Side chains of a minibinder against an ArsR/SmtB family transcription factor

The binder covers a mostly helical surface of an ArsR/SmtB family transcription factor from Salinispora arenicola. Nonpolar side chains from several target helices meet there, mixed with polar and charged ones, next to the end of the target's chain.

Target sequence: MVVHLFLLAGRYPGSPTCTARSKSAMVGHFANSRYDGGMATVDVLKTLASEPRLHILQWMKQPSRHFTQQDGIDMVATGVCVKQVADKLGMTQSTASQYLAMLLQADLLIAERIGKYTYYRRNEAAIARFVEAMNREL

Starting binder, 75 residues: MSVLDELDEFLAEVDAAPDPGASPEMFVKAVSILAKLQTAPIPPEERRRRARELLDYMRRGGLYEAFVRFLTGEQ

A model of the two together, with the target as the first chain:
């Protein structure tokens, strides 16, 4: 029983490590105050005024085309870690973590901690609401 | 350079571009300018007028549709 769980989770040596931790839970509830007016919509636009942050969101639509697969993790349903993003960007994990934190603060990502690693995926409902808000407010 | 000068240069760049929606770089510039306008030390009615002008250019140039497609992954 335990062996099956470990094999499914892909915990053996040789997998890319996802060691950075995120403050995503704290950042997420800032996005919940967007109802305070068009300033929340402008703040999200400001977060997206960055080619690397825009590209991260696009890459996560089809993560198998852009990120190295991590054993036992569904990159769409669960997400990708900081190291996978840093490797794709060709940047440090510190820089990638900062970009992911900004996207979380804008409510554009969902973070999920599994074991000692944090995985990030698109917040499709929030992205759709942001597009609707842009069309209405801007 | 002032945000108003930056806006005028960007609008001229959009007018000169054959396909301004072809890359996210044009959208990034537009959003950056829009954000700067929100805090610019200019009269509120001028701020609102210039922001509307920028948004109109984004819509006419297809930048809005291109950005939505880029963000959502739609064709």

At the start, the binder's second helix lies along target residues V42 to E51, its third reaches target L138, and its fourth rests on target L48, L54, F130 and their neighbors. All structures and binding effects here are computed, not measured, and may be mistaken.

Each trial makes one or more swaps in the baseline, the best design so far. Swaps always name binder residues.

Trial 1 is E25M+F70H+L71I. Binder E25 sits near the like-charged target E51, F70 lies against target L54, H55 and Q58, and L71 meets target L48 and F130 while its backbone hydrogen-bonds to target R122. Would these swaps be worth keeping?

Result: Not especially; predicted binding barely changes, and the baseline stays. The binder shifts, with M25 against target E51, H70 holding only target Q58, and I71 meeting target F130 and V131 with its backbone bond intact. Relief of charge repulsion may offset lost packing, but the effects cannot be separated.

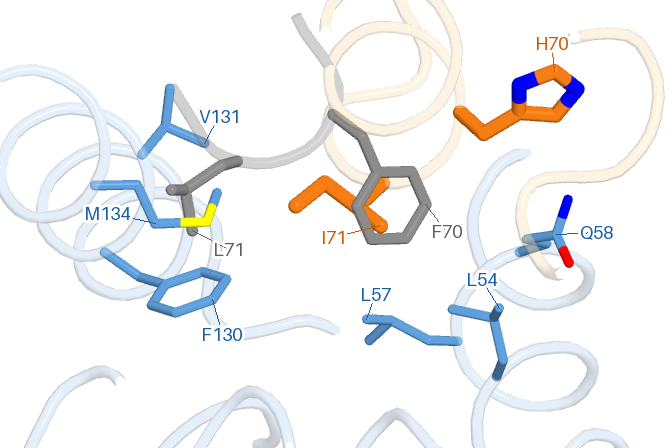
L71I and F70H near target L54, Q58, F130 and V131, with the old binder laid onto the new pose; in close-ups, old side chains are gray, new ones orange and target residues blue. Each close-up shows one of several predicted models, with close polar atoms joined by dashes; the text follows the consensus of the predictions, so the two can differ.

Trial 2 is R59V. Binder R59, in the third helix, only grazes target L138. How is binding expected to compare with the baseline?

Result: Likely comparable, so the swap is left behind. The pose moves, V59 touches target M1, and binder Y64 and F67 pick up contacts. The arginine seems to contribute little at this stage.

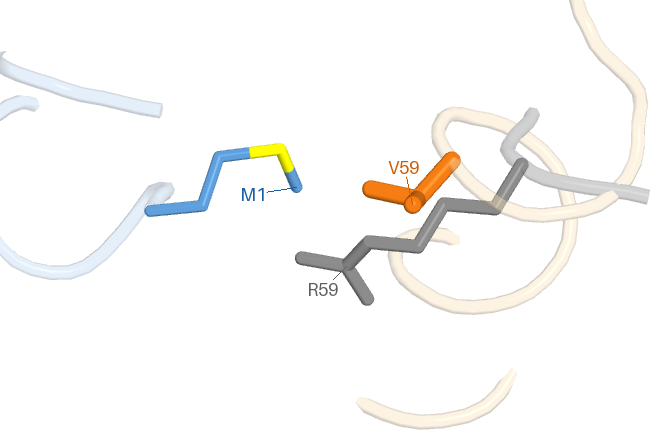
R59V beside target M1, with the old binder laid onto the new pose.

Trial 3 is F27K. Binder F27, in the second helix, has no lasting contact with the target. Would binding suffer?

Result: No, predicted binding actually improves, and F27K enters the baseline. K27 makes no lasting contact either, although neighboring V28 now reaches target S50. The contacts do not explain the gain well; the helix may simply settle differently.

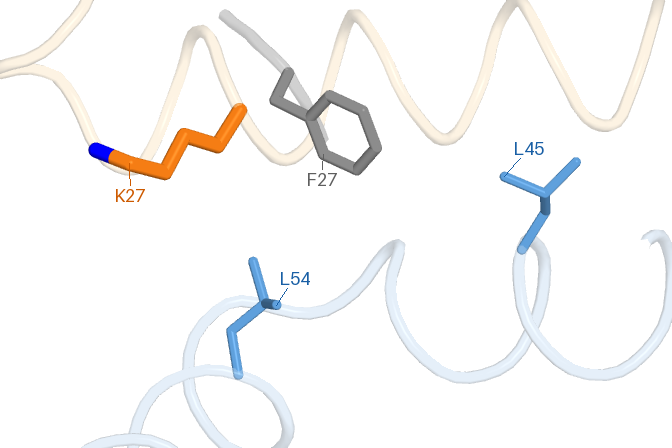
F27K with target L45 and L54.

Trial 4 is V31A+Q38N+Y64L. Binder V31 nestles against target L45, L48 and A49, Q38 rests on target V42, and Y64 hydrogen-bonds to target N135. Is this set worth adopting?

Result: No, predicted binding declines sharply, and no reliable bound arrangement emerges. Every swap shortens a side chain that touches the target, so this trial alone cannot assign the blame.

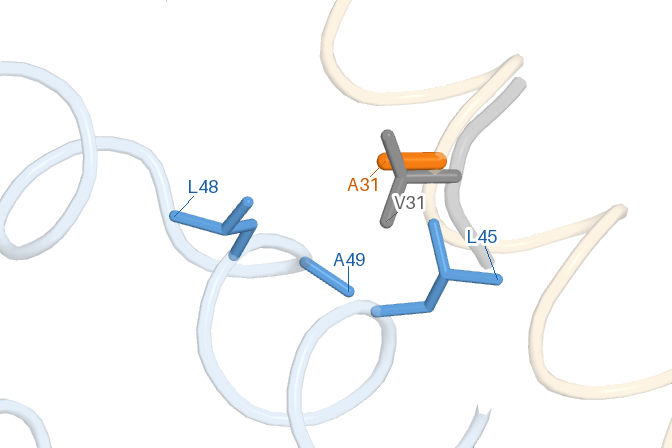
V31A with target L45, L48 and A49.

Trial 5 is V31P, changing only the binder valine that sits against target L45, L48 and A49. What is the expected effect on binding?

Result: Likely much impaired, with the binder's placement left uncertain. Proline lacks the backbone NH that a helix needs, so it probably distorts the second helix where it meets this nonpolar patch.

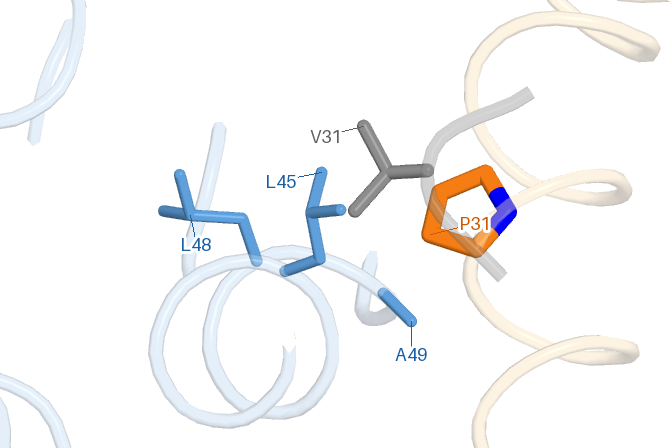
V31P with target L45, L48 and A49.

Trial 6 is R52K+R59L+F70G. Binder R52 leans on target L138, R59 now brushes target N135, and F70 covers target L54 and Q58. Would these swaps hurt binding?

Result: Yes, predicted binding suffers badly, and no dependable complex forms in the model. Glycine removes the ring and tends to loosen helices, making F70G a plausible cause, but either arginine swap could contribute.

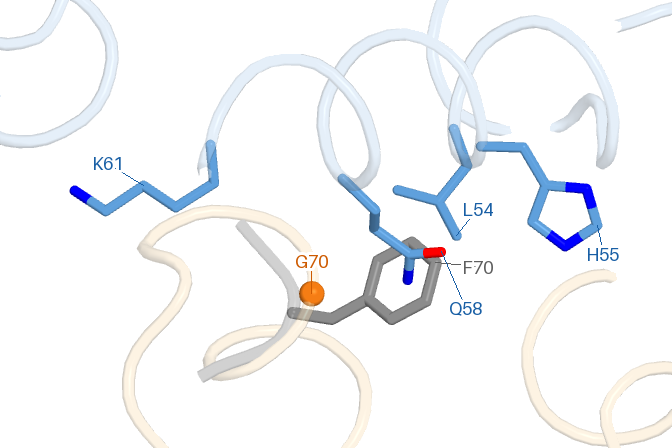
F70G with target L54, H55, Q58 and K61.

Trial 7 is L71Y. Binder L71 tucks against target L48 and F130, with its backbone bonded to target R122. Would tyrosine be worth keeping here?

Result: No, predicted binding falls steeply, and the binder has no convincing placement. A rigid ring with a hydroxyl is probably too large and too polar for a site that accommodates leucine.

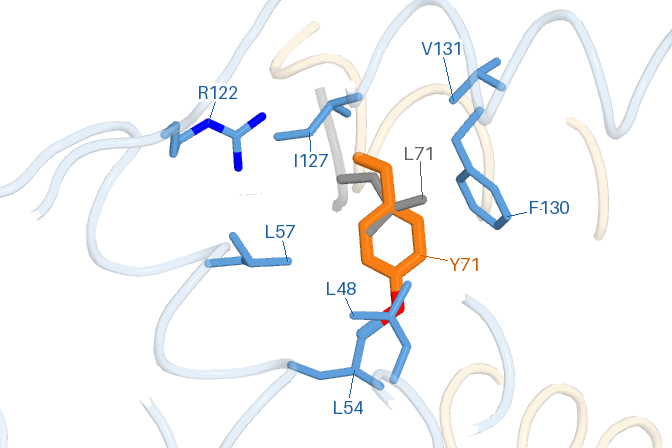
L71Y with target L48, L54, R122 and F130.

Trial 8 is L55N. Binder L55, in the third helix, rests against target L138. How should binding compare with the baseline?

Result: Likely far weaker, with no trustworthy bound structure. A short polar amide is a poor partner for the target's leucine, and it may also destabilize the binder's helix.

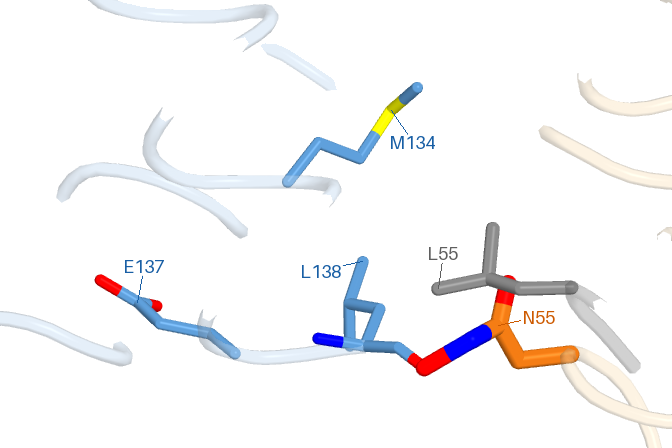
L55N with target M134, E137 and L138.

Trial 9 is F67A. Binder F67, in the fourth helix, presses on target M134. Would binding suffer?

Result: Yes, predicted binding drops heavily, and the binder cannot be placed with any assurance. Alanine probably leaves a gap where the ring filled nonpolar space between the two proteins.

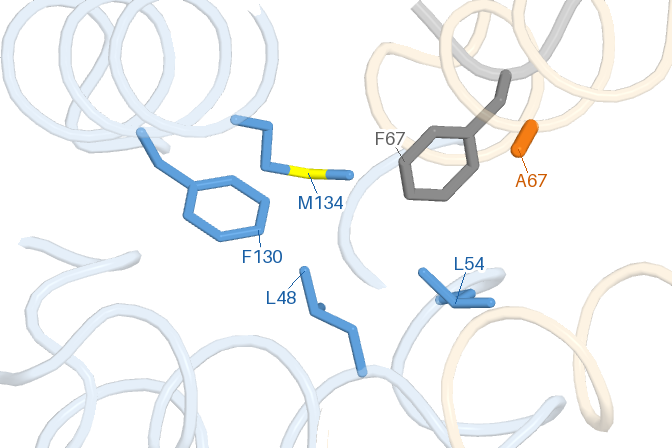
F67A with target L48, L54, F130 and M134.

Trial 10 is Q38T. Binder Q38 lies against target V42. Would this swap be worth adopting?

Result: No, predicted binding declines. T38 still touches target V42, and binder R59 gains a hydrogen bond to target N135, so the contacts do not account for the loss. Threonine's branching near the backbone may suit the helix less well.

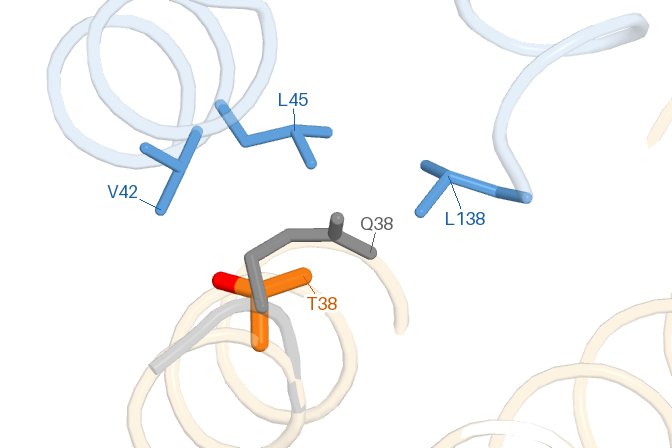
Q38T with target V42, L45 and L138.

Trial 11 is Y64L on its own. Binder Y64 hydrogen-bonds to target N135. What is the expected outcome for binding?

Result: Likely severely impaired, and the model finds no reliable docking. Leucine offers neither the ring's reach nor its hydroxyl, and either may matter. This swap could by itself account for trial 4, which leaves the effects of V31A and Q38N unknown.

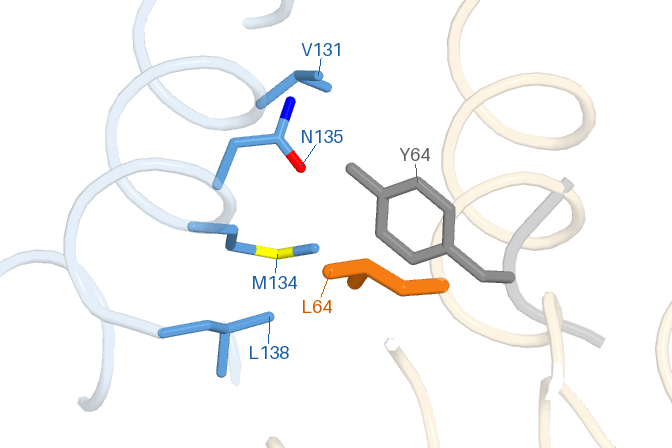
Y64L with target V131, M134, N135 and L138.

Trial 12 is R59Y. Binder R59 makes only glancing contact with target N135. Would a tyrosine here hurt binding?

Result: Yes, predicted binding suffers greatly, and the bound arrangement becomes uncertain. So faint a contact does not explain the loss. Since the smaller valine was tolerated in an earlier baseline, the stiff, bulky ring may crowd this edge of the interface.

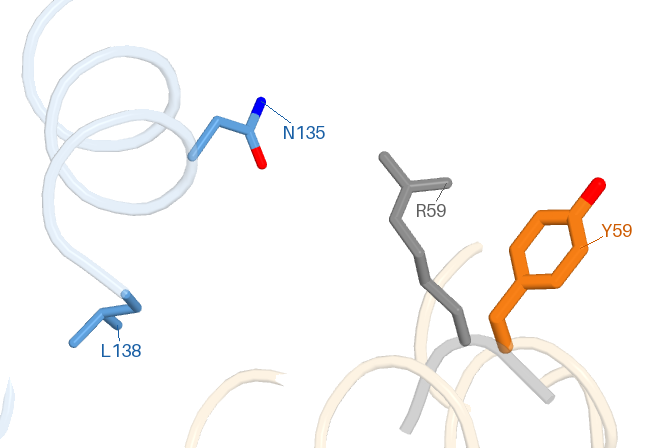
R59Y with target N135 and L138.

Trial 13 is D56N. Binder D56, in the third helix, has no persistent target contact. Is the swap worth keeping?

Result: Not especially; predicted binding barely changes, and D56 stays. N56 also keeps clear of the target, while binder R59 gains a hydrogen bond to target N135. The charge at position 56 appears to matter little.

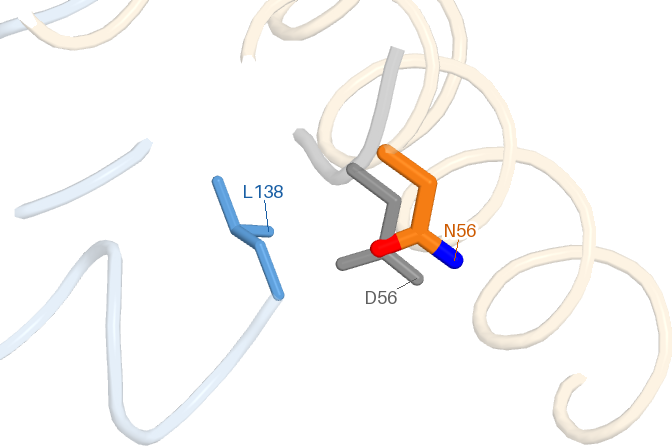
D56N with target L138.

Trial 14 is L71Q, replacing the binder leucine that meets target L48 and F130 and bonds through its backbone to target R122. How is binding expected to fare?

Result: Likely much impaired, without a credible bound pose. Glutamine is near leucine in size, so burying its polar amide is the probable cost. Only leucine and, in company with other swaps, isoleucine have been tolerated here.

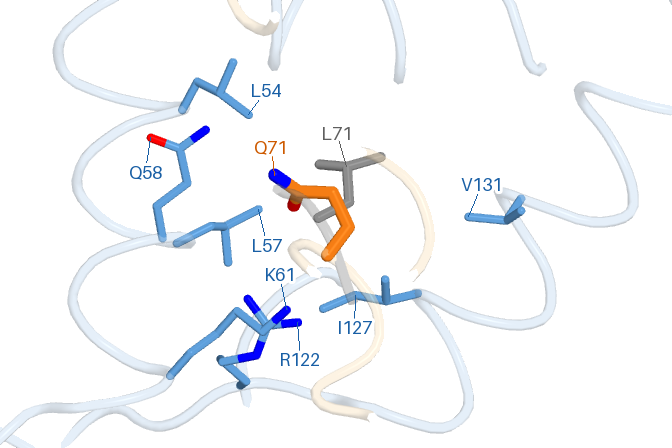
L71Q with target L54, L57, R122, I127 and V131.

Trial 15 is R59E, which reverses the charge of the binder residue skimming target N135. Would binding suffer?

Result: Yes, predicted binding weakens. E59 holds no regular contact with the target. Its negative charge may be unwelcome near the target's chain end, where L138 carries a carboxylate, a repulsion that neither arginine nor valine would face.

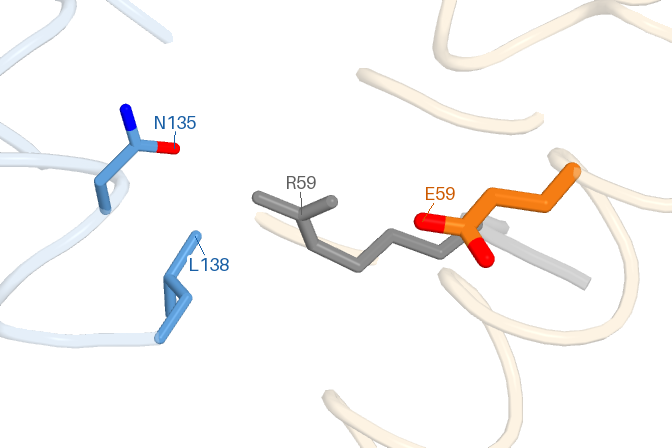
R59E with target N135 and L138.

Trial 16 is P24I. Binder P24, early in the second helix, touches target E51. Would isoleucine be worth keeping?

Result: Yes, predicted binding improves greatly, and P24I joins F27K in the baseline. I24 keeps the contact with target E51 and extends to target L54 and H55, while binder R59 hydrogen-bonds to target N135. The larger nonpolar side chain probably covers surface that proline could not reach.

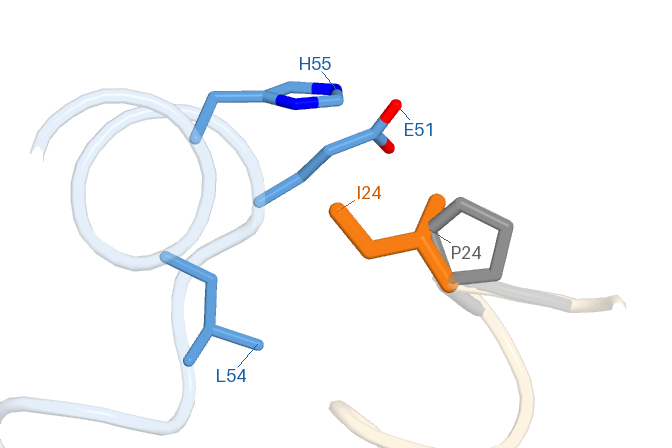
P24I with target E51, L54 and H55.

Trial 17 is V31M+R52L+L55M. Binder V31 contacts target L45, L48 and A49, R52 now hydrogen-bonds to the backbone of target L138, and L55 rests on that same leucine. What is the expected outcome against the baseline?

Result: Likely improved, and all three swaps are carried forward. M31 lies on target L48 and A49, L52 meets target L138, and M55 spans target M134 and L138. Binder R48 bonds to the backbone of target E137, and R59 trades target N135 for the backbone of L138. Binder F67 loses target M134, and E25 is no longer close to target E51. A snugger fit around the target's chain end may be responsible, but no single swap can be credited.

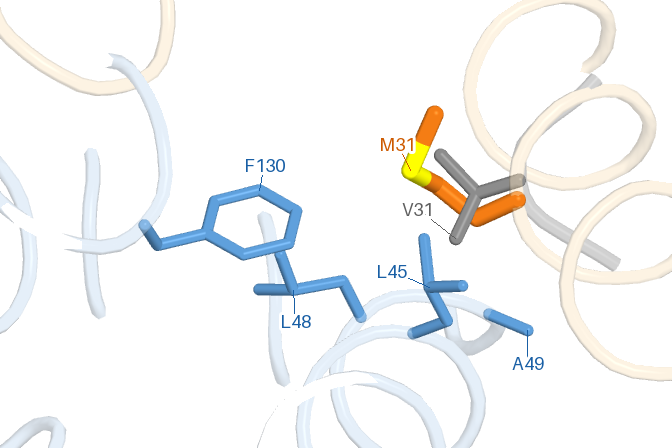
V31M with target L45, L48, A49 and F130.

Trial 18 is M31R. Binder M31 sits against target L48 and A49. Would arginine here hurt binding?

Result: Yes, predicted binding suffers severely, and no well-defined complex remains. Both valine and methionine fit this spot, so the likely trouble is a bulky charged group forced into a nonpolar patch.

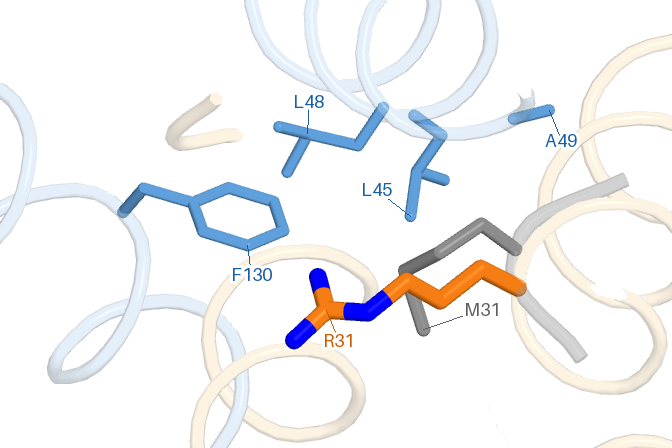
M31R with target L45, L48, A49 and F130, with the variant laid onto the earlier design's pose.

Trial 19 is M55V. Binder M55 bridges target M134 and L138. Is valine worth adopting?

Result: No, predicted binding declines. V55 touches only target L138, binder R59 loses its bond to that residue's backbone, and binder Y64 comes away from target M134. Valine is probably too short, though it costs less than polar asparagine did in an earlier baseline.

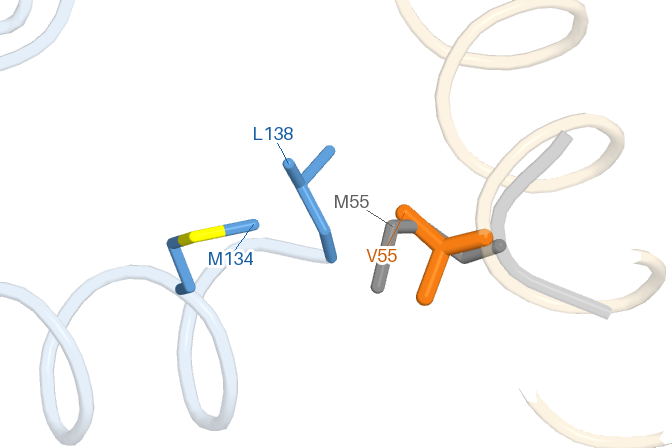
M55V with target M134 and L138.

The best design overall is the baseline from trial 17, carrying P24I+F27K+V31M+R52L+L55M. It is predicted to bind far better than the start, and its interface is modelled with confidence.

Final binder: MSVLDELDEFLAEVDAAPDPGASIEMKVKAMSILAKLQTAPIPPEERRRRALELMDYMRRGGLYEAFVRFLTGEQ

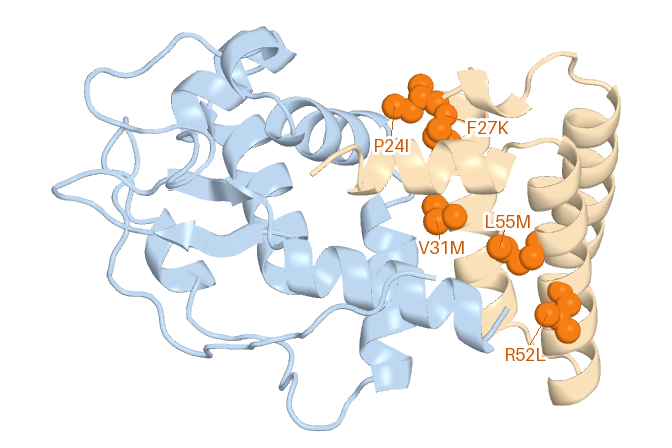
The whole final complex, with the target pale blue, the binder pale orange, and side chains that differ from the start as orange spheres.

For this target, the predictions favor well-fitted nonpolar side chains along the binder's second, third and fourth helices. In the second, they favor isoleucine at 24 against target E51, L54 and H55, and valine or methionine at 31 against target L48 and A49. Glutamine does better than threonine at 38, and lysine better than phenylalanine at 27, for reasons the contacts leave open.

In the third helix, they favor a long nonpolar residue at 55, with methionine reaching both target M134 and L138. Leucine at 52 belongs to the best combination, and binder R48 and R59 hydrogen-bond to the backbone at the target's chain end. In the fourth, they favor tyrosine at 64 by target M134 and N135, phenylalanine at 67 by target F130, and leucine at 71 between target L48 and F130. Binder F70 covers target L54 and Q58, though it is never varied alone.

The predictions argue against proline or arginine at 31, short or polar side chains at 55, tyrosine or glutamate at 59, trimming away the rings at 64 and 67, and bulky or polar replacements at 71.